# Designing an antibody Fv against a Fis family regulatory protein

The most distinctive residue at this site was a helix aspartate, held in the starting model between an antibody arginine and lysine. It belongs to the target, a Fis family bacterial regulatory protein from Propionibacteriaceae, possibly shown as just one domain.

Target: MSNTPRQQAAAEVRAAIARSGANHQDVADALGISRRGLTRKLGGERPFTVDEFVKVAAITSTDAGSLLNAAYGISGEQVA

Starting Fv: VH: QVQLQESGPGLVKPSETLSLTCSVSGASLSGRYSIWIRQPAGKGLEWIGRFHLLFPTVYNPSLRSRVTMSVDTSKNQFSLKLTSVTAADTAVYYCARDELYRGHGYTIVYWGQGTLVTVSS VL: DIQMTQSPATLSASVGDRVSITCRASQSVESYLAWYQQKPGKAPKLLIYKANNLQSGVPSRFSGSGSGSEFTLTISSLQPDDFAIYYCQQNDDTPKTFGQGTKVEIK

Structure prediction before any mutation:
């Protein structure tokens, strides 16, 4: 499947959530959005903001730079 | 090794405020939820609320009007206040901490030993 | 609030028996279900997380199964150390409610 950046970002967020075992309600609460709002972002209907990416990284114990690089393929955002 | 220890008065008068502190060793408060749970004598467990440094605090709706959690990061401690107590608030109070590693999904893993708080004249 | 109902309330069994405890949720909690063991005067101890994952240090005679709204804790061969009260807890939505407990006692 040829993913848009938004679709790829959603896929990478879903993977981070799955690895941590965090449930969608806890993630939604952490982001300050409804469970339905999170579902739309996870499905690629809505984008994650930068602040939301940082919060996803925090609640899943994932490095934020690594998450952004996986989502968008931006080599200049690699973390040391 | 993560360890939690509750402290505070064991006896509280009706209508006053119950105050407890949990001291955490072996891990920083960051990165996980800090949780209070209570158990009346011979009864089941009641989830009171959870606190995280980065995320909103959530309280059990049945206690929300009377409960406050707070934190002192410099002492690696978190606290519970429950106002306007009655005999129904007599219980063993546990502080607890969840885990995320290995896919735990913030399941509670670490518990304090518990402290009995009796509400009595 | 998600209501968690355990059955039976009390289970009398002998050492070596296979026993099962059921936990039902008032709505789906997917796989976000934990099992705890509690002995008199002690804090609960985690046995199973995410419905079927054995916690480190817990004997393999404990296992969990189920998803959605019905879950089972099984002890394949009951040992003297297993006489205790068992609680389920849903971890899908706040408040993270517990079942009322199942006491496993010596027959």

That aspartate is D26. Bare residue names belong to the target, while H: and L: mark the antibody's heavy and light chains, each numbered sequentially. All structures and binding outcomes here are predictions, with no measurements behind them.

## Candidate 1: H:L100R, L:D92Y

H:L100, in CDR-H3, rested against S20, T60 and S61, while L:D92, in CDR-L3, formed a salt bridge with R35. Replacing them lowered predicted affinity relative to the start.

The arginine found no stable partner, and H:G105 lost its backbone hydrogen bond with S20. The tyrosine hydrogen-bonded to R35 and, through backbone, N23, apparently too little compensation.

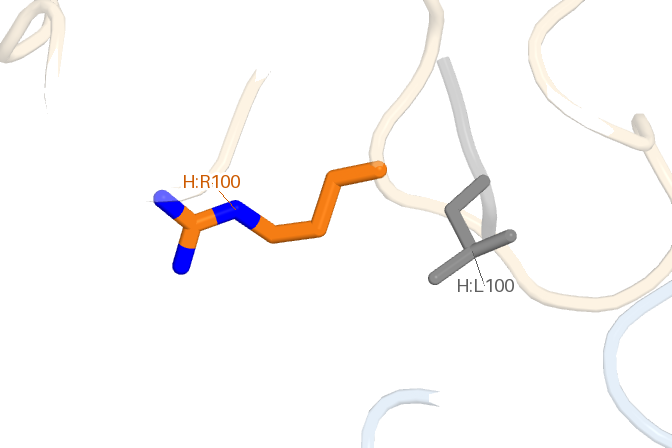
H:L100R with the old binder overlaid on the new pose, old side chain gray and new orange; target residues, otherwise blue, are too distant to appear. In every panel, a dashed line is a polar contact in that particular model; some don't hold up in repeat predictions, and the text doesn't count them.

## Candidate 2: H:R50F, L:D93Y

H:R50, in CDR-H2, formed salt bridges with D26 and D29; L:D93 only grazed Q25. The predicted effect was negative.

The tyrosine lay against R35, but the phenylalanine hardly reached D26. Leaving the acidic helix face without its arginine probably outweighed the added packing.

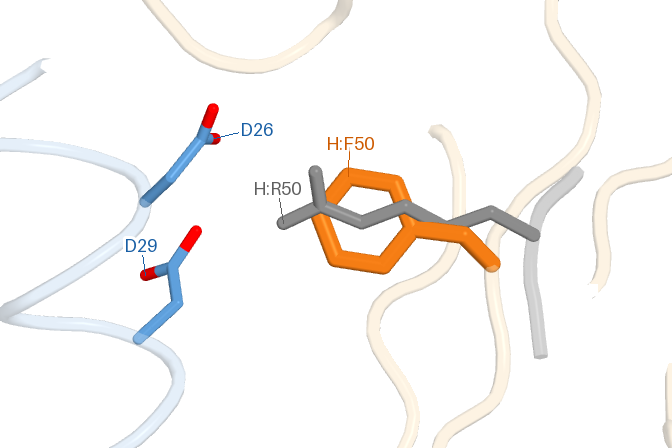
H:R50F beside D26 and D29.

## Candidate 3: H:R50D, H:F55L, H:G105N, L:D92L

These replacements involved the salt bridges of H:R50 and L:D92, the backbone bond from H:G105 to S20, and H:F55, a CDR-H2 residue nestled against A30, K55, A58 and I59. By the model, this candidate was far less likely to bind.

No reliable pose emerged. An aspartate facing D26 and D29 could be repulsive, but no single replacement can be blamed.

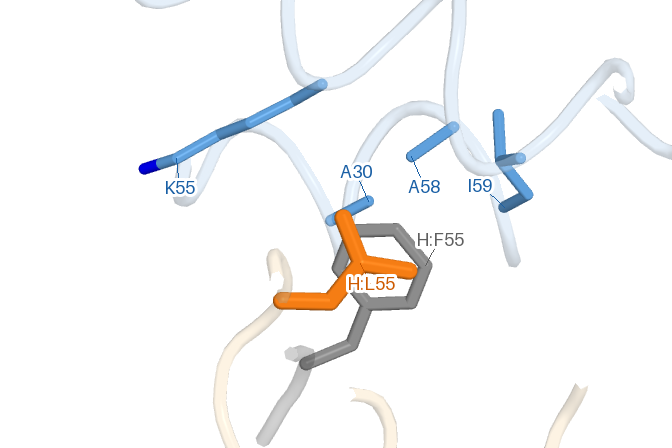
H:F55L with A30, K55, A58 and I59.

## Candidate 4: H:R50Q, H:F55M, L:Y32L, L:D93E

H:R50 paired with the aspartates, H:F55 covered the patch around I59, L:Y32 in CDR-L1 leaned on A22 and N23, and L:D93 skimmed Q25. Predicted affinity fell sharply.

The model could not place the antibody with confidence. Losing the arginine's charge while reshaping two packing residues may have been too disruptive.

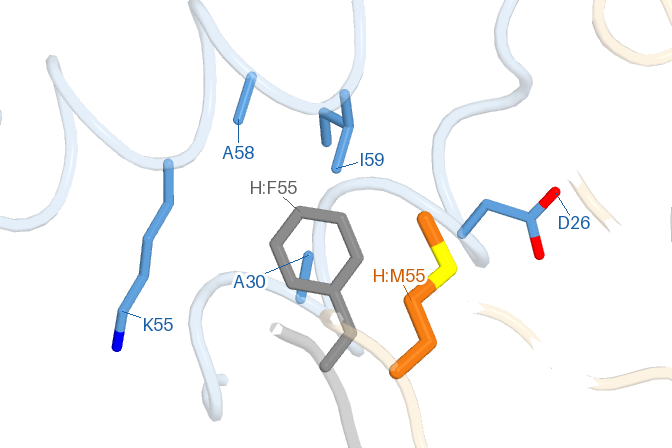
H:F55M with D26, A30, K55, A58 and I59.

## Candidate 5: H:R50Q, H:Y106W

Alongside H:R50 and its salt bridges, this changed H:Y106, which lay against A22 and I59 and hydrogen-bonded to the I59 backbone. The pair was expected to hurt.

Glutamine made no lasting contact, and tryptophan settled against D26 instead. H:L100 left S20 and T60, and the H:G105 bond disappeared, suggesting that the larger ring displaced CDR-H3.

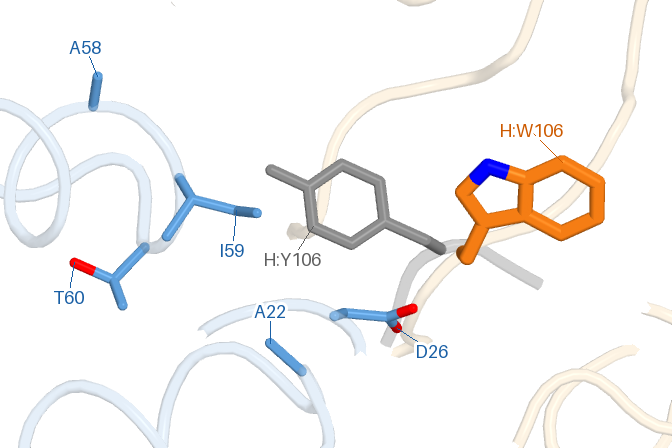
H:Y106W with A22, D26, A58, I59 and T60.

## Candidate 6: H:Y33T, L:E30R

Both original residues made only glancing contact: H:Y33, in CDR-H1, with D26 and I59, and L:E30 with R35. Predicted affinity decreased greatly.

No dependable pose was found, and such faint contacts do not explain why. The tyrosine may have supported neighboring loops, or the new arginine may have repelled R35.

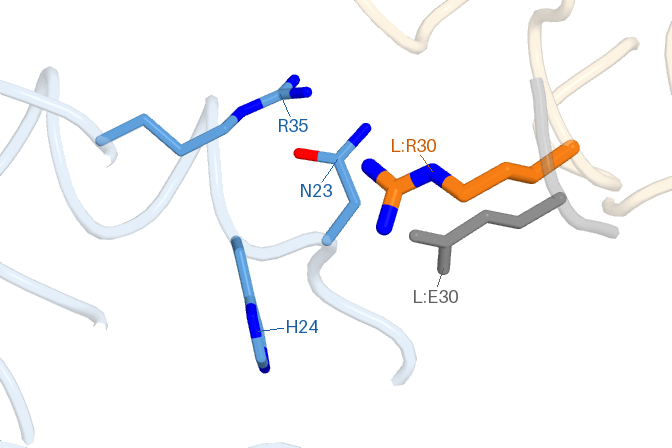
L:E30R near N23, H24 and R35.

## Candidate 7: H:R50H, H:F55W, L:Y32Q, L:D92G

H:R50 and L:D92 supplied salt bridges, while H:F55 and L:Y32 sat against the I59 patch and the A22–N23 loop, respectively. The predicted effect was strongly negative.

The binding geometry was uncertain. Histidine, shorter and mostly neutral, probably substituted poorly for arginine, though the other replacements could also have contributed.

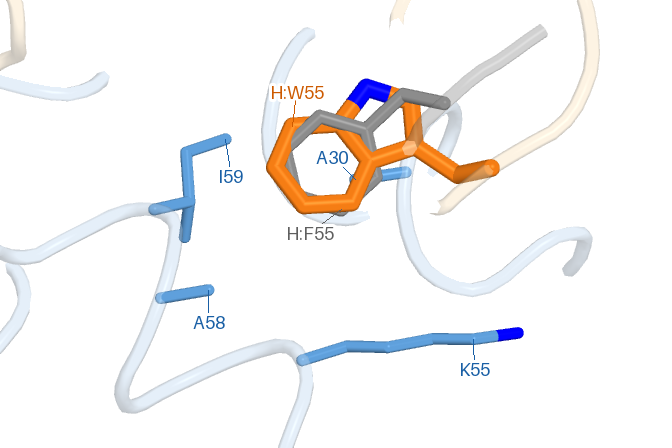
H:F55W with A30, K55, A58 and I59.

## Candidate 8: H:F55K, L:K96Y

H:F55 covered the largely nonpolar patch, and L:K96, in CDR-L3, formed a salt bridge with D26. The model rated this candidate less likely to bind.

The antibody adopted a different pose. The new lysine paired with D29 and touched G32, while the tyrosine just brushed S34. Giving up both a hydrophobic anchor and a D26 partner plausibly caused the shift.

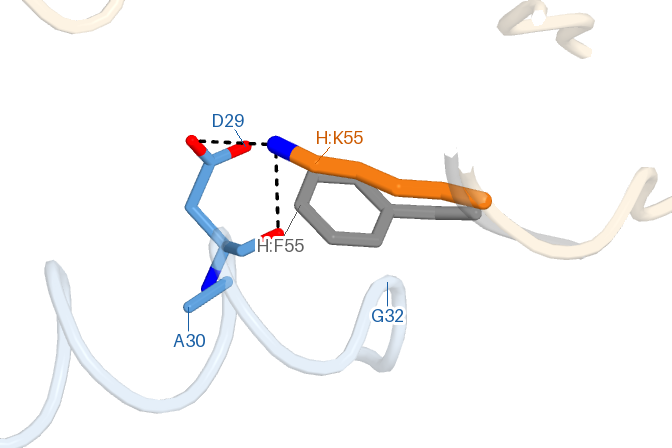
H:F55K near D29, A30 and G32, with the old binder overlaid on the new pose.

## Candidate 9: H:G105H, L:K50T

H:G105 bonded backbone to backbone with S20, and L:K50, in CDR-L2, lightly touched G21. These replacements were expected to hurt badly.

No trustworthy pose resulted. Such a close backbone approach may require glycine's small size, although its role was not isolated.

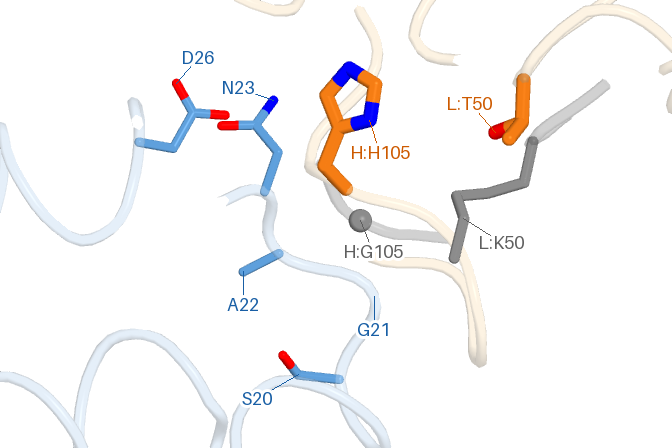
H:G105H and L:K50T with S20, G21, A22, N23 and D26.

## Candidate 10: H:L54I, H:F55I, H:L100Y, H:Y106N

H:L54 grazed A58, H:F55 spanned A30 to I59, H:L100 met S20, T60 and S61, and H:Y106 contacted A22 and I59. Predicted affinity fell.

H:I54 packed against A58, but H:I55 kept only A30, H:Y100 kept only T60, and H:N106 had no consistent partner. Uncovering I59 probably cost more than new peripheral polar contacts returned.

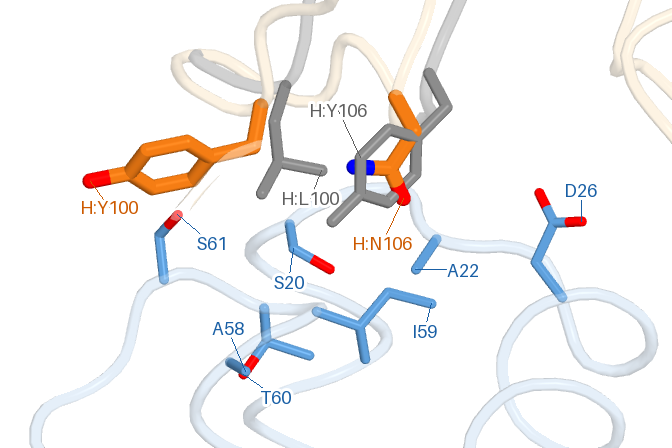
H:L100Y and H:Y106N with S20, A22, D26, I59, T60 and S61.

## Candidate 11: H:R102Q, L:D92Q

H:R102, in CDR-H3, had no regular target contact, whereas L:D92 paired with R35. Predicted affinity increased, making this the best design so far, and both replacements were carried forward.

H:Q102 remained free, and L:Q92 only skimmed N23, Q25 and R35. L:E30 took over the R35 salt bridge. That exchange may have offset the lost aspartate, but it does not clearly explain the gain.

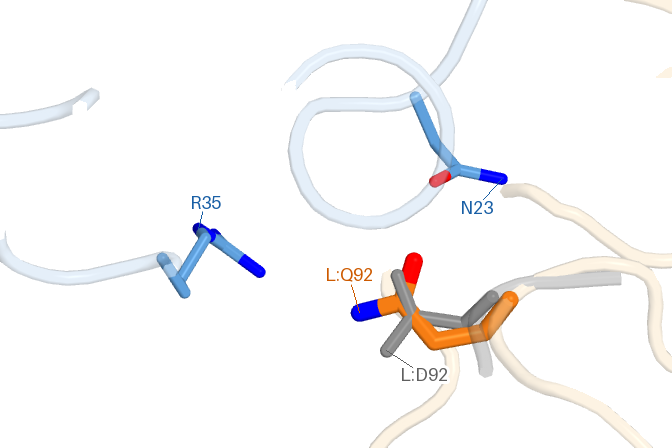
L:D92Q beside N23 and R35.

## Candidate 12: H:G103L, H:Y106F

H:G103 lightly touched R19, S20 and G21, and H:Y106 still bonded to the I59 backbone. Against candidate 11, the predicted effect was negative.

Leucine added only marginal contact. Phenylalanine packed against A22, D26 and I59 without the hydrogen bond, and the L:E30 salt bridge vanished. Either loss could have mattered, as could reduced loop flexibility without glycine.

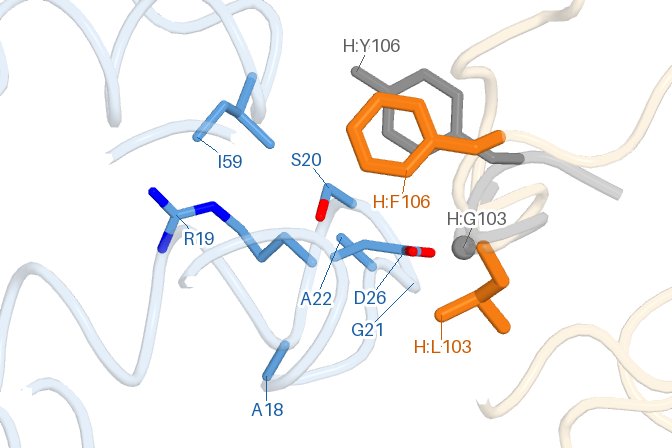
H:Y106F and H:G103L with R19, S20, G21, A22, D26 and I59.

## Candidate 13: H:R50S, H:P56L

In candidate 11, H:R50 paired with D26, and H:P56, also in CDR-H2, grazed D29. Predicted affinity fell steeply.

Neither new residue held a target contact. Serine could not supply the charge, and removing proline may also have loosened the loop.

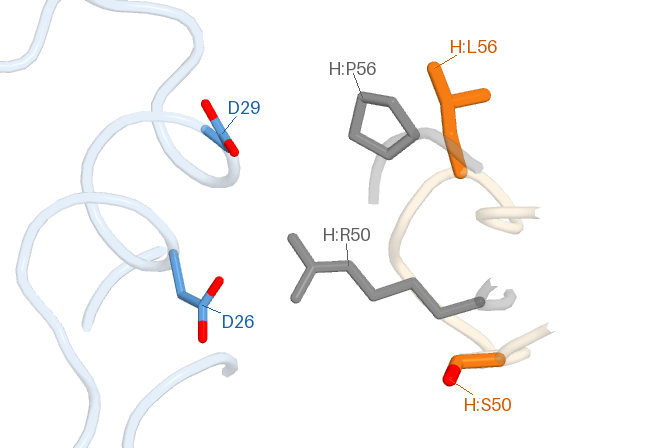
H:R50S and H:P56L near D26 and D29.

## Candidate 14: H:Y101I, H:H104K

Within CDR-H3, H:Y101 had no persistent partner and H:H104 only brushed S20. The pair was expected to help, and joined the best design so far.

H:I101 grazed S20, and H:K104 formed a backbone hydrogen bond with it. H:G103 gained backbone bonds to R19 and S20, although the L:E30 salt bridge and L:Y32 packing against A22 were lost. The benefit probably came from a better-seated loop backbone.

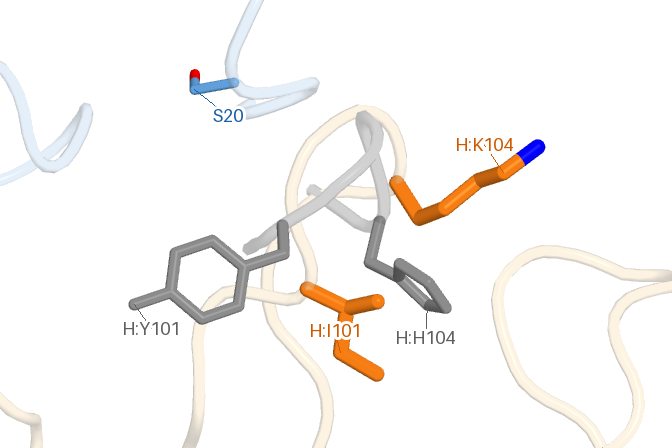
H:H104K and H:Y101I beside S20.

## Candidate 15: H:F55L, H:Y106L, L:Y32D, L:D93S

In candidate 14, H:F55 covered its usual patch, H:Y106 packed and hydrogen-bonded at I59, L:Y32 touched N23 and bonded to the G21 backbone, and L:D93 rested on Q25. Predicted affinity rose, and all four replacements were kept.

H:L55 retained the phenylalanine's partners, so it was unlikely to have been the sole problem in candidate 3. H:L106 fitted against A22, D26 and I59, showing that the tyrosine's hydrogen bond was dispensable here. L:D32 hydrogen-bonded to N23, L:K50 took over the G21 bond, and L:S93 scarcely met Q25.

H:R50 lost D29, and H:G103 lost R19. Compact packing and the N23 bond may have compensated, but the credit cannot be divided.

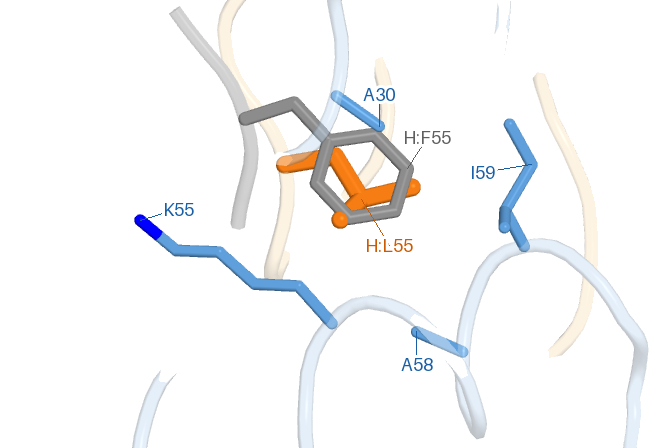
H:F55L against A30, K55, A58 and I59.

## Candidate 16: H:Y33R, L:N91K

H:Y33 now rested on I59, and L:N91, in CDR-L3, made a backbone hydrogen bond to N23. Compared with candidate 15, the model found this one much less likely to bind.

Lysine preserved that bond, and the new arginine touched I59 and paired with D26. However, H:R50 lost D26, H:L54 left A58, and H:L55 left I59. The added charge seems to have competed with an existing salt bridge and disturbed the packing.

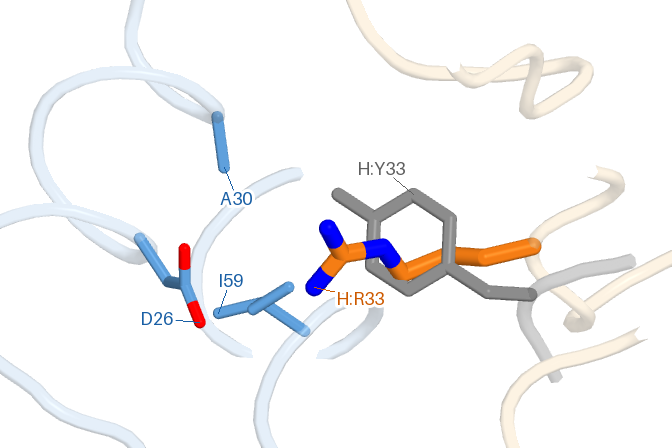
H:Y33R with D26, A30 and I59.

## What this target wants from a binder

Candidate 15 was the overall best, combining the replacements from candidates 11, 14 and 15. It had a confidently modelled interface and was predicted to bind far better than the start.

Final Fv: VH: QVQLQESGPGLVKPSETLSLTCSVSGASLSGRYSIWIRQPAGKGLEWIGRFHLLLPTVYNPSLRSRVTMSVDTSKNQFSLKLTSVTAADTAVYYCARDELIQGKGLTIVYWGQGTLVTVSS VL: DIQMTQSPATLSASVGDRVSITCRASQSVESDLAWYQQKPGKAPKLLIYKANNLQSGVPSRFSGSGSGSEFTLTISSLQPDDFAIYYCQQNQSTPKTFGQGTKVEIK

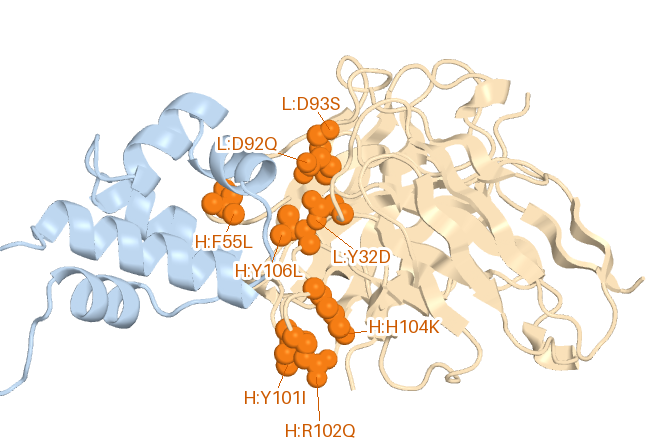
The final complex, with the target pale blue, the binder pale orange and side chains differing from the start as orange spheres.

The predictions favor H:R50 and L:K96 as positive partners for D26. Every candidate replacing either lost predicted affinity, though always alongside other changes. Around A30, A58 and I59, they favor nonpolar packing from H:Y33, H:P56 and leucines at H:54, H:55 and H:106, with H:L100 covering S20, T60 and S61.

Along S20 to N23, they favor hydrogen bonding: glycine at H:105 for the backbone approach to S20, L:K50 for G21, and polar L:D32, L:N91 and L:Q92 for N23, the last two through backbone bonds. A salt bridge to R35 appeared optional.

The predictions argue against removing the charges facing D26, crowding more beside them, putting charged or small polar residues in the leucine positions at H:55, H:100 and H:106, or adding bulk where CDR-H3 meets the target backbone.